Q: The target is a probable nicotinate-nucleotide adenylyltransferase from Spirochaetota.

Target sequence: MRIAIVGGSFNPPHIGHMILIEEILATGRYQRVLLIPAKTAPHKVPQMDPGPEMRLALLEASIEGWPKVAIEDCELKRTGLSYTSDTLEELWDRKLFDEKPGLVIGDDLAPDFLATWKRAEKILELADIIVAHRLYVENIPLPYPHDYLDNLVIPISSTLVRGRIHGGGAWRSLVMPSVRTIIENYGLYRNT

Starting minibinder: GDEEKEEIYQKYVKFLEENLDDVDDEFLSKLKEFLRENAKNPDKMLEAFVKFLHSFGISVASIV

Modelled complex:
């Protein structure tokens, strides 16, 4: 059983995330998807970060009914930030993987991966790189082993969703219904 | 202006020193140059900061 790993803010999770997840599963190469929500960077607007417990609740709601998708909260539990290399080593040490996992990275980050990511060569030992389209329609050449995902580019980001909620714009269709319910019930991301 | 951006940069340096174990002068110099090139005004600093961290394989949530 092979697992594909998807990191992200998921603040909130949105249909772009869900479409990507389904496209990964549709390849038939990965039987499970593991979502790893990231720790929050510092910011001045606390309404835009509902905290780790609420972020997990949103993500759990988004994947409700998707038995092949699970959440790994290890990065939220750390006292500091995570290098992806450290997260991969922890998950291997915890014996989460039967086979080498796939690590999904966007084509916005893929060109710099080998030169700039901490212990990039170790990451290549611990995972197969899956490149997802985020910026470009065409595959770009990369100087390291990878598989391209033939995924749709969906122009939706958590930033876009939060901005539309804050400004009273059209957002309800950009998230799963259960996520929408939580956002509305708790007044998340709103200008108070 | 440049003074507000410097204040924000120093907050990011403090955040990094408190939340990463291996922050050194070379890393911070690269950050400062990246922010200069990619954050034209103080409102753009957070987005650039998160983008910089992502380019180094640091998993961090963006609010932008």
């Amino acid at each position: 059983m092979r697992i594909a790993i998807v990191g992200g803010s998921f603040n909130p999770p949105h249909i772009g995330h869900m479409i990507l997840i389904e496209e990964i599963l549709a390849t038939g190469r990965y039987q499970r998807v593991l979502l790893i929500p990231a720790k929050t960077a510092p910011h001045k607007v606390p309404q835009m970060d509902p905290g780790p417990e609420m972020r997990l609740a949103l993500l759990e709601a988004s994947i409700e009914g998707w038995p092949k998708v699970a959440i790994e909260d290890c990065e939220l539990k750390r006292t500091g930030l995570s290098y992806t290399s450290d997260t991969l080593e922890e998950l291997w040490d915890r014996k989460l993987f039967d086979e080498k996992p796939g690590l999904v990275i966007g084509d916005d980050l893929a060109p710099d991966f080998l030169a700039t990511w901490k212990r990039a060569e170790k990451i290549l030992e611990l995972a197969d790189i899956i490149v997802a389209h985020r910026l470009y329609v065409e595959n770009i050449p990369l100087p390291y082993p990878h598989d391209y995902l033939d995924n749709l580019v969906i122009p939706i980001s958590s930033t876009l969703v939060r901005g539309r909620i804050h400004g009273g714009g059209a957002w309800r269709s950009l998230v799963m219904p259960s996520v929408r319910t939580i956002i509305e019930n708790y007044g998340l991301y709103r200008n108070t | 202006g440049d003074e507000e951006k410097e204040e924000i940069y120093q907050k990011y340096v403090k955040f990094l020193e408190e939340n990463l174990d291996d922050v050194d002068d070379e890393f911070l110099s690269k950050l400062k140059e990246f922010l200069r090139e990619n954050a034209k005004n103080p409102d753009k600093m957070l987005e650039a900061f998160v983008k910089f961290l992502h380019s180094f394989g640091i998993s961090v949530a963006s609010i932008v």

A: All structures and effects on binding here are computed predictions, plausible but not measured.

Q: What does I63G do to the binder?

A: Ile63, in the binder's tail, rests against the target's His43. With glycine there, the design ranks about the same, and the starting sequence remains the parent, the best design so far on which changes are made. Gly63 only grazes target Asn11, His43, Met48 and Arg162, while binder Phe49 gains contact with target Ala41. The isoleucine side chain seems dispensable.

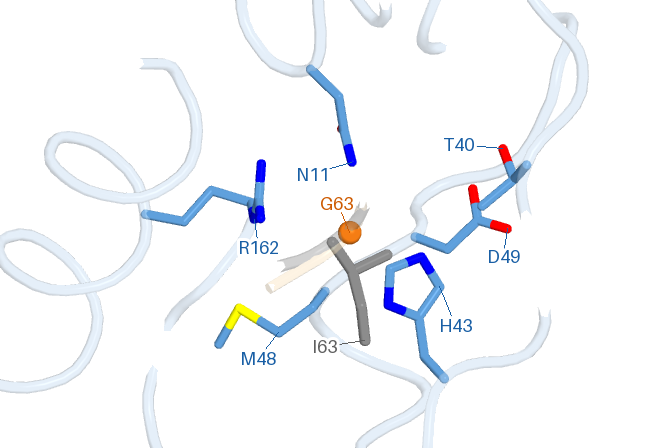
I63G near target Asn11, His43, Met48 and Arg162, with the old side chain gray, the new residue orange and target residues blue. Throughout, dashed lines are the polar contacts of just the one model drawn; the description keeps to bonds found in a majority of the models.

Q: What about G57E?

A: Gly57 follows the binder's third helix and hydrogen-bonds through its backbone to target Thr84. Predicted affinity falls sharply with glutamate, and the binder has no reliable placement. This turn may need glycine's small size or its unusual backbone angles.

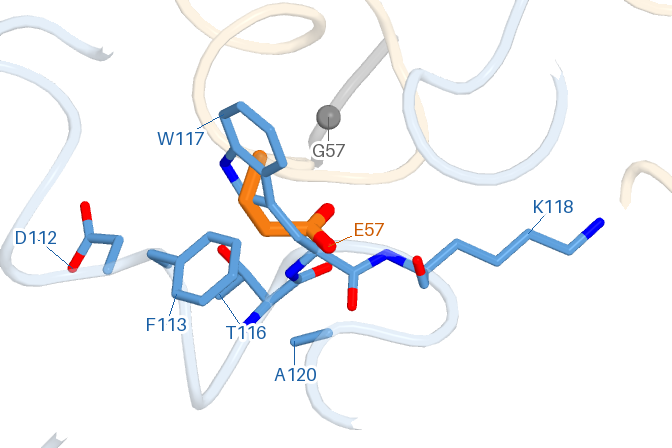
G57E overlaid on the parent's pose, near target Phe113, Thr116, Trp117 and Lys118.

Q: And L20Y/S55V?

A: Binder Leu20 lies against target Leu81 and Tyr83, and the backbone of Ser55 hydrogen-bonds to target Thr116 and Trp117. The pair ranks far lower, with no dependable bound structure. Tyrosine might fit poorly, or branched valine might distort the helix end, but their effects cannot be separated.

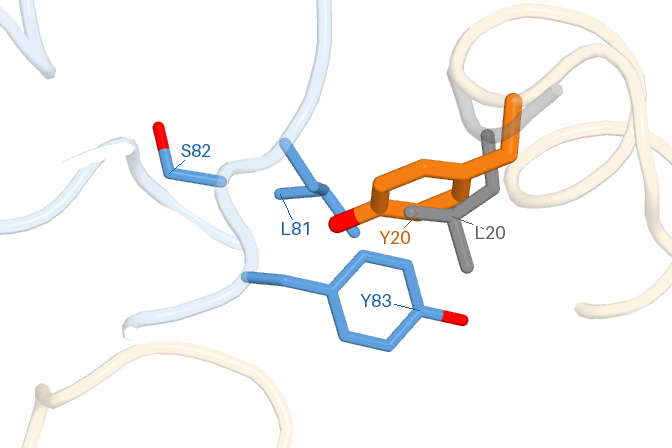
L20Y overlaid on the parent's pose, beside target Leu81, Ser82 and Tyr83.

Q: How does S59V/V64S fare?

A: Binder Ser59 hydrogen-bonds to target Glu75 and pairs backbones with target Ser82, while Val64's backbone bonds to target Arg162. Together the changes are predicted to impair binding severely, and the binder's position becomes uncertain. Valine has no hydroxyl to offer Glu75, a plausible cause, though V64S may contribute.

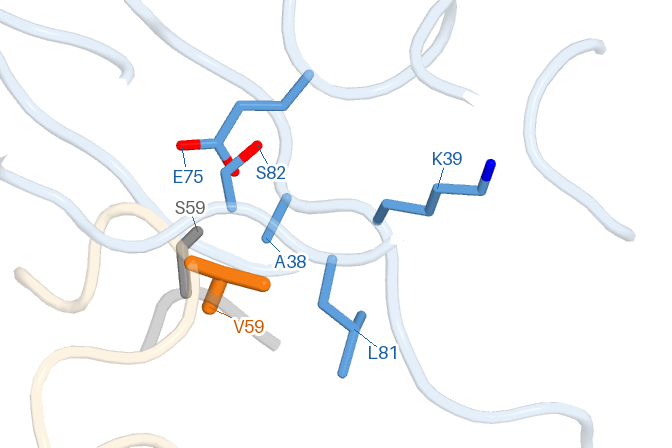
S59V with target Lys39, Glu75, Leu81 and Ser82.

Q: What happens with E4K/A61N?

A: Glu4, in the binder's first helix, has no steady target contact. Ala61 nestles against target Ser9 and Ala38 and pairs backbones with target Lys39 and Ala41. The design ranks lower. Lys4 finds no steady partner either. Asn61 hydrogen-bonds to target Ser9 and Asp49 and touches Asn11, Thr40 and Arg55, but loses the Ala38 contact and the Ala41 bond. Its new contacts may not repay the loss of a snug fit, although neither change is isolated.

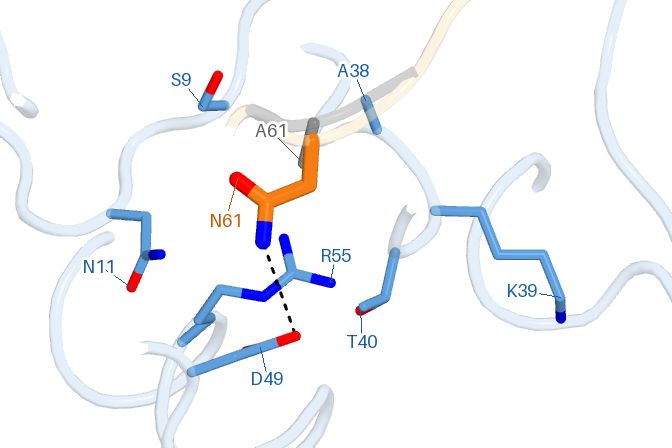
A61N among target Ser9, Asn11, Ala38, Lys39, Asp49 and Arg55.

Q: What does L20W do?

A: It enlarges the binder side chain lying on target Leu81 and Tyr83, and predicted affinity falls. Trp20 keeps both neighbors and adds a hydrogen bond to Tyr83, while binder Glu4 gains a salt bridge to target Lys44. These contacts do not explain the drop.

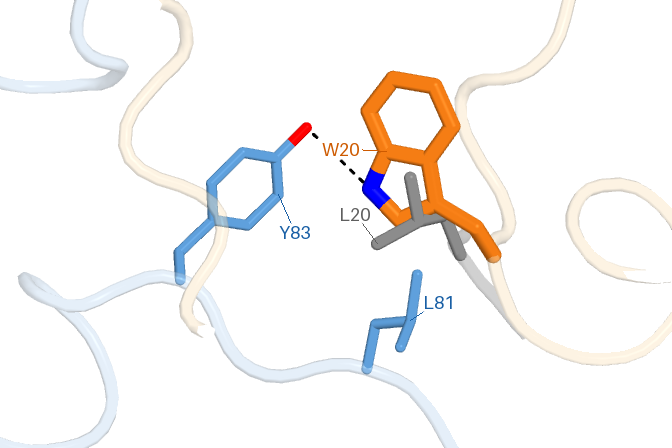
L20W beside target Leu81 and Tyr83.

Q: And F15L?

A: Phe15, in the binder's first helix, spans target Pro42 and Leu81. The leucine design ranks much lower. Leu15 reaches only Pro42. Binder Tyr12 also loses Pro42, and binder His54 loses its backbone bond to target Trp117, though binder Ser62 gains one to target Asn11. An aromatic ring's reach is probably needed to bridge the two hydrophobic residues.

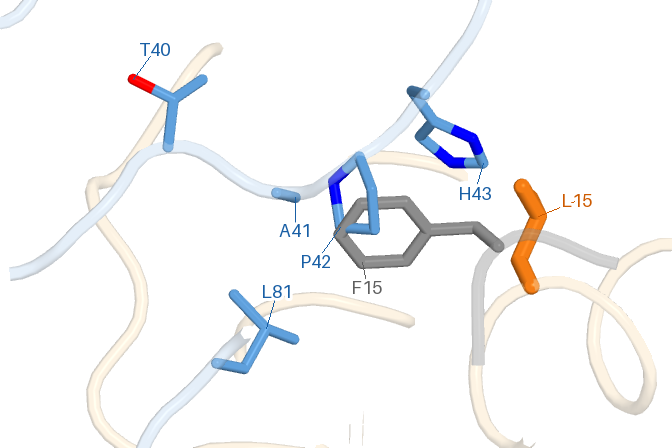
F15L with target Ala41, Pro42, His43 and Leu81.

Q: What comes of L20P/S62P?

A: Binder Leu20 covers target Leu81 and Tyr83, whereas Ser62 only brushes target Ser9 and Arg162. Predicted affinity falls steeply, and no convincing complex emerges. Proline restricts the backbone and removes its amide hydrogen, which could upset either loop.

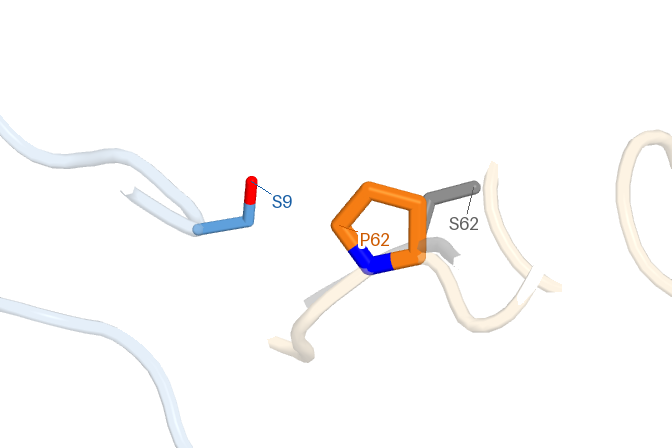
S62P beside target Ser9.

Q: How about L20F?

A: This puts a phenyl ring where the binder's leucine meets target Leu81 and Tyr83. It is predicted to impair binding greatly. Phe20 retains both contacts and binder Phe49 gains target Ala41, but binder Val60 loses Leu81 and Ala61 loses its backbone bond to target Lys39. The ring may shift the binder enough to loosen its tail.

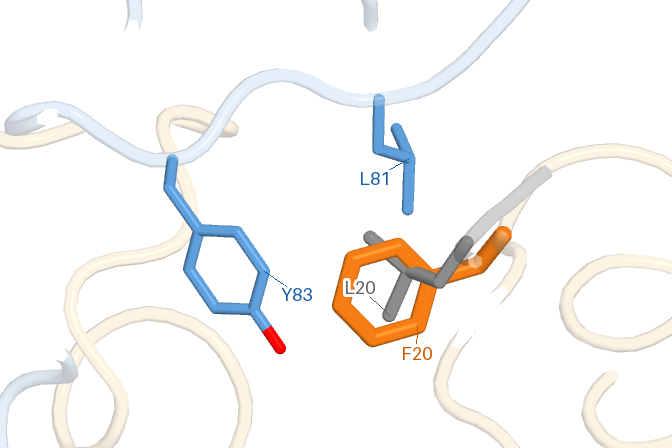
L20F beside target Leu81 and Tyr83.

Q: What does K11R/F49K do?

A: Binder Lys11 sits near the similarly charged target Lys44, and Phe49, in the third helix, leans on target Pro42. The design ranks far lower and cannot be placed with confidence. Arginine keeps the positive charge at 11, while lysine puts a charge at a hydrophobic contact. The latter looks more disruptive, but either could matter.

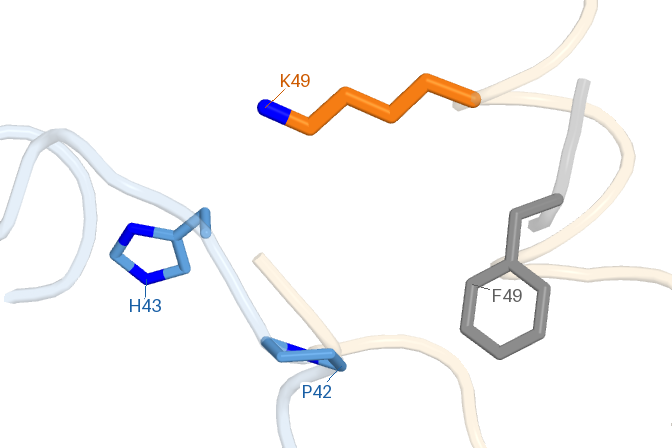
F49K overlaid on the parent's pose, near target Pro42 and His43.

Q: And V50L/I63N?

A: Binder Val50 lightly touches target Ala41, and Ile63 rests on target His43. Predicted affinity falls. Leu50 still only skims Ala41, while Asn63 leaves His43 and pairs backbones with target Ser158. Binder Asp22 also gains contact with target Tyr83. The tail may settle less favorably, though the extra bulk at 50 could also be responsible.

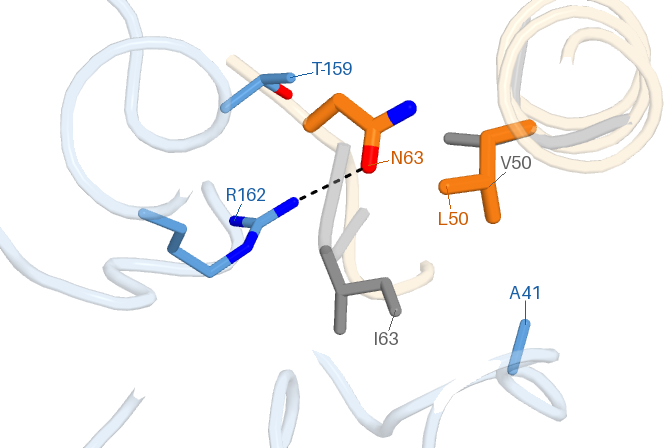
V50L/I63N with the parent overlaid on the new pose, near target Ala41, Thr159 and Arg162.

Q: What about G57V?

A: This adds a branched side chain where the binder's backbone bonds to target Thr84. The design ranks much lower, with no trustworthy bound arrangement. Since hydrophobic valine fares like charged glutamate, crowding or backbone geometry is a likelier cause than charge.

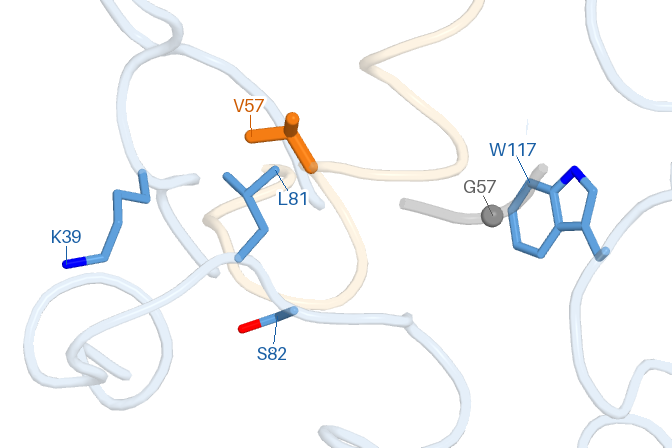
G57V overlaid on the parent's pose, near target Lys39, Leu81, Ser82 and Trp117.

Q: How does F15Y fare?

A: It adds a hydroxyl to the binder ring spanning target Pro42 and Leu81. Predicted affinity rises, and this design becomes the parent. Tyr15 keeps both contacts, and binder Ile63 gains one with target Val45. Keeping the aromatic bridge probably explains why tyrosine fits, but no target hydrogen bond appears for the hydroxyl, so the gain itself is less clear.

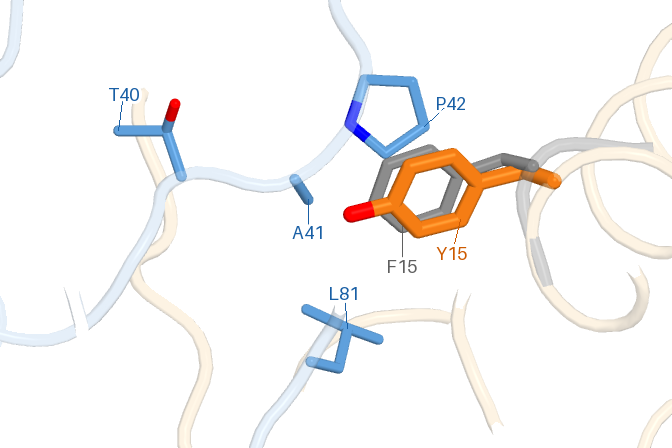
F15Y with target Thr40, Ala41, Pro42 and Leu81.

Q: What happens with Y15L/G57A?

A: Binder Tyr15 bridges target Pro42 and Leu81, and Gly57 bonds to target Thr84. The pair is predicted to impair binding severely, leaving the binding mode unresolved. Leucine at 15 is already costly alone, so this design cannot show whether alanine is tolerated at 57.

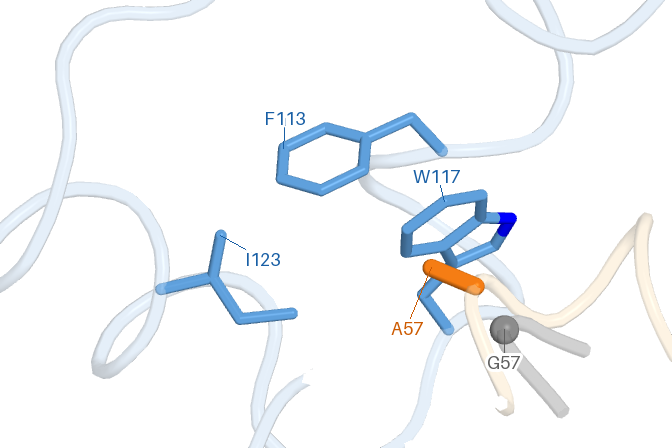
G57A overlaid on the parent's pose, near target Phe113, Trp117 and Ile123.

Q: And F56H?

A: Phe56, at the end of the binder's third helix, touches target Thr116 and pairs backbones with target Lys118. The design ranks higher and becomes the parent, carrying F15Y/F56H. His56 keeps the Thr116 contact without that backbone bond, and binder Asp22 now presses against Lys118. Binder His54 and Ala61 lose their bonds to target Trp117 and Ala41, respectively, and Ile63 loses target Val45. A smaller, more polar ring may suit the threonine's surroundings, but the contacts alone do not account for the gain.

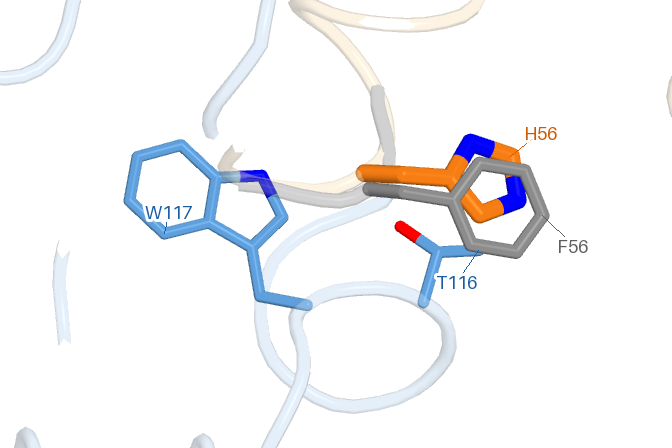
F56H beside target Thr116 and Trp117.

Q: What does V64Q do?

A: In this parent, the backbone of the binder's terminal Val64 hydrogen-bonds to target Thr159 and Arg162. Predicted affinity is essentially unchanged, and the change is not kept. Gln64 retains only the Thr159 bond. The side chain probably matters little because the contacts run through the backbone.

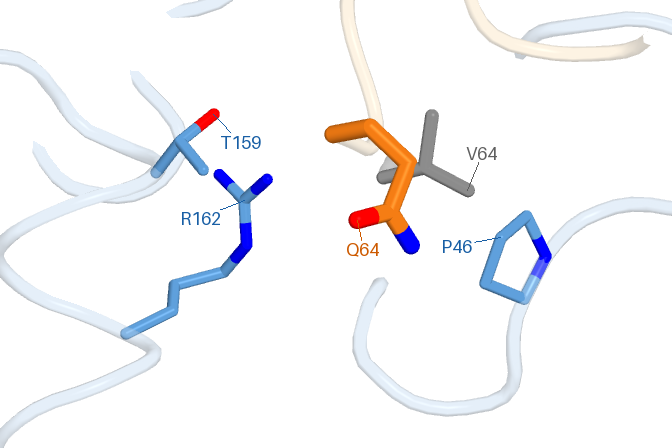
V64Q with target Pro46, Thr159 and Arg162.

Q: How about Y15F/I63T?

A: Binder Tyr15 spans target Pro42 and Leu81. Ile63 now touches target Thr40 and His43, and its backbone bonds to target Arg162. The pair is predicted to improve binding and gives the new parent. Phe15 keeps the bridge, and Thr63 sits against target His43, Met48 and Asp49. Binder Ala61 regains its bond to target Ala41, Ser62 bonds to target Arg162, and Lys11 is no longer near target Lys44. Binder Val60 and Val64 lose target Leu81 and Thr159, respectively. Small, partly polar threonine may suit this mixed surface, but neither change is tested alone in this parent.

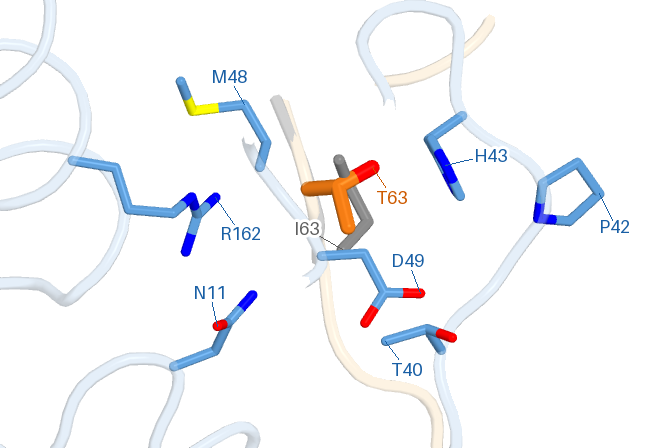
I63T among target Thr40, His43, Met48, Asp49 and Arg162.

Q: What does L20W do in this parent?

A: Binder Leu20 still lies on target Leu81 and Tyr83. The design ranks far lower, so leucine stays. Trp20 touches both, but binder Asp21 loses its backbone bond to Tyr83, and Asp22 loses its packing and salt bridge with target Lys118. The large ring probably displaces the adjoining loop.

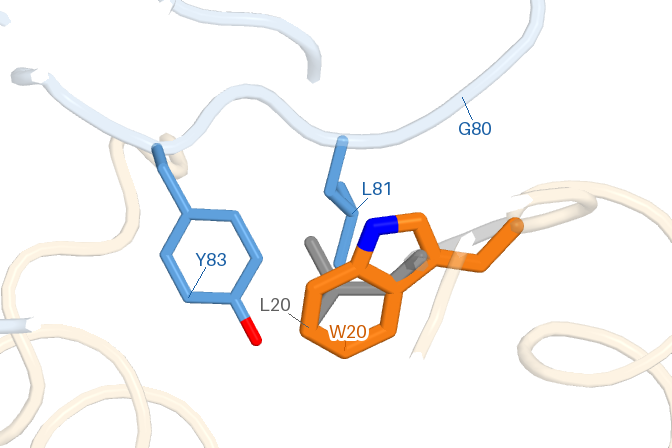
L20W with target Gly80, Leu81 and Tyr83.

Q: Which design is best overall?

A: It is the one carrying F56H/I63T, with position 15 back to phenylalanine. It ranks far higher than the start, and its interface is predicted with confidence.

Final sequence: GDEEKEEIYQKYVKFLEENLDDVDDEFLSKLKEFLRENAKNPDKMLEAFVKFLHSHGISVASTV

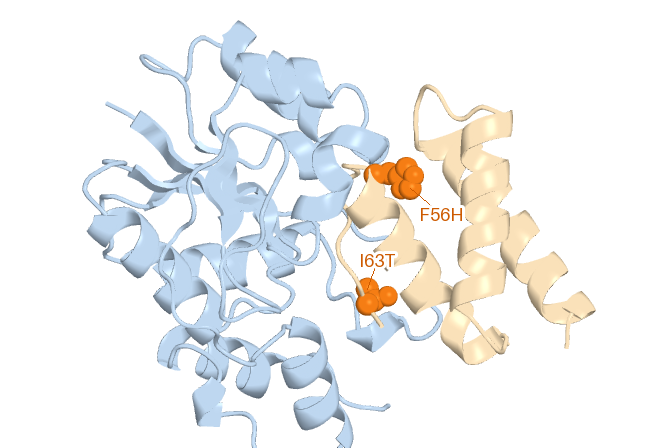
The whole final complex, with the target pale blue, the binder pale orange and the side chains changed by F56H/I63T as orange spheres.

Q: What does this target want from a binder?

A: The predictions favor a tail held largely through its backbone: binder Gly57 bonds to target Thr84, Ser59 to target Ser82, Ala61 to target Lys39 and Ala41, and Ser62 and Val64 to target Arg162. They favor glycine at binder position 57 and histidine at 56, beside target Thr116. With less certainty, since the evidence comes from paired changes, they favor serine at 59 to reach target Glu75, alanine at 61 and threonine at 63. Position 64 accepts glutamine as well as valine.

Over the target's Pro42, Leu81 and Tyr83, the predictions favor an aromatic ring at binder position 15, leucine at 20 and probably phenylalanine at 49, with binder Asp22 pairing with target Lys118 nearby. They disfavor glutamate or valine at 57, leucine at 15 and aromatic rings at 20, even when those rings keep leucine's contacts. Prolines at 20 and 62 and a charge at 49 also look risky, though each appears only alongside another change.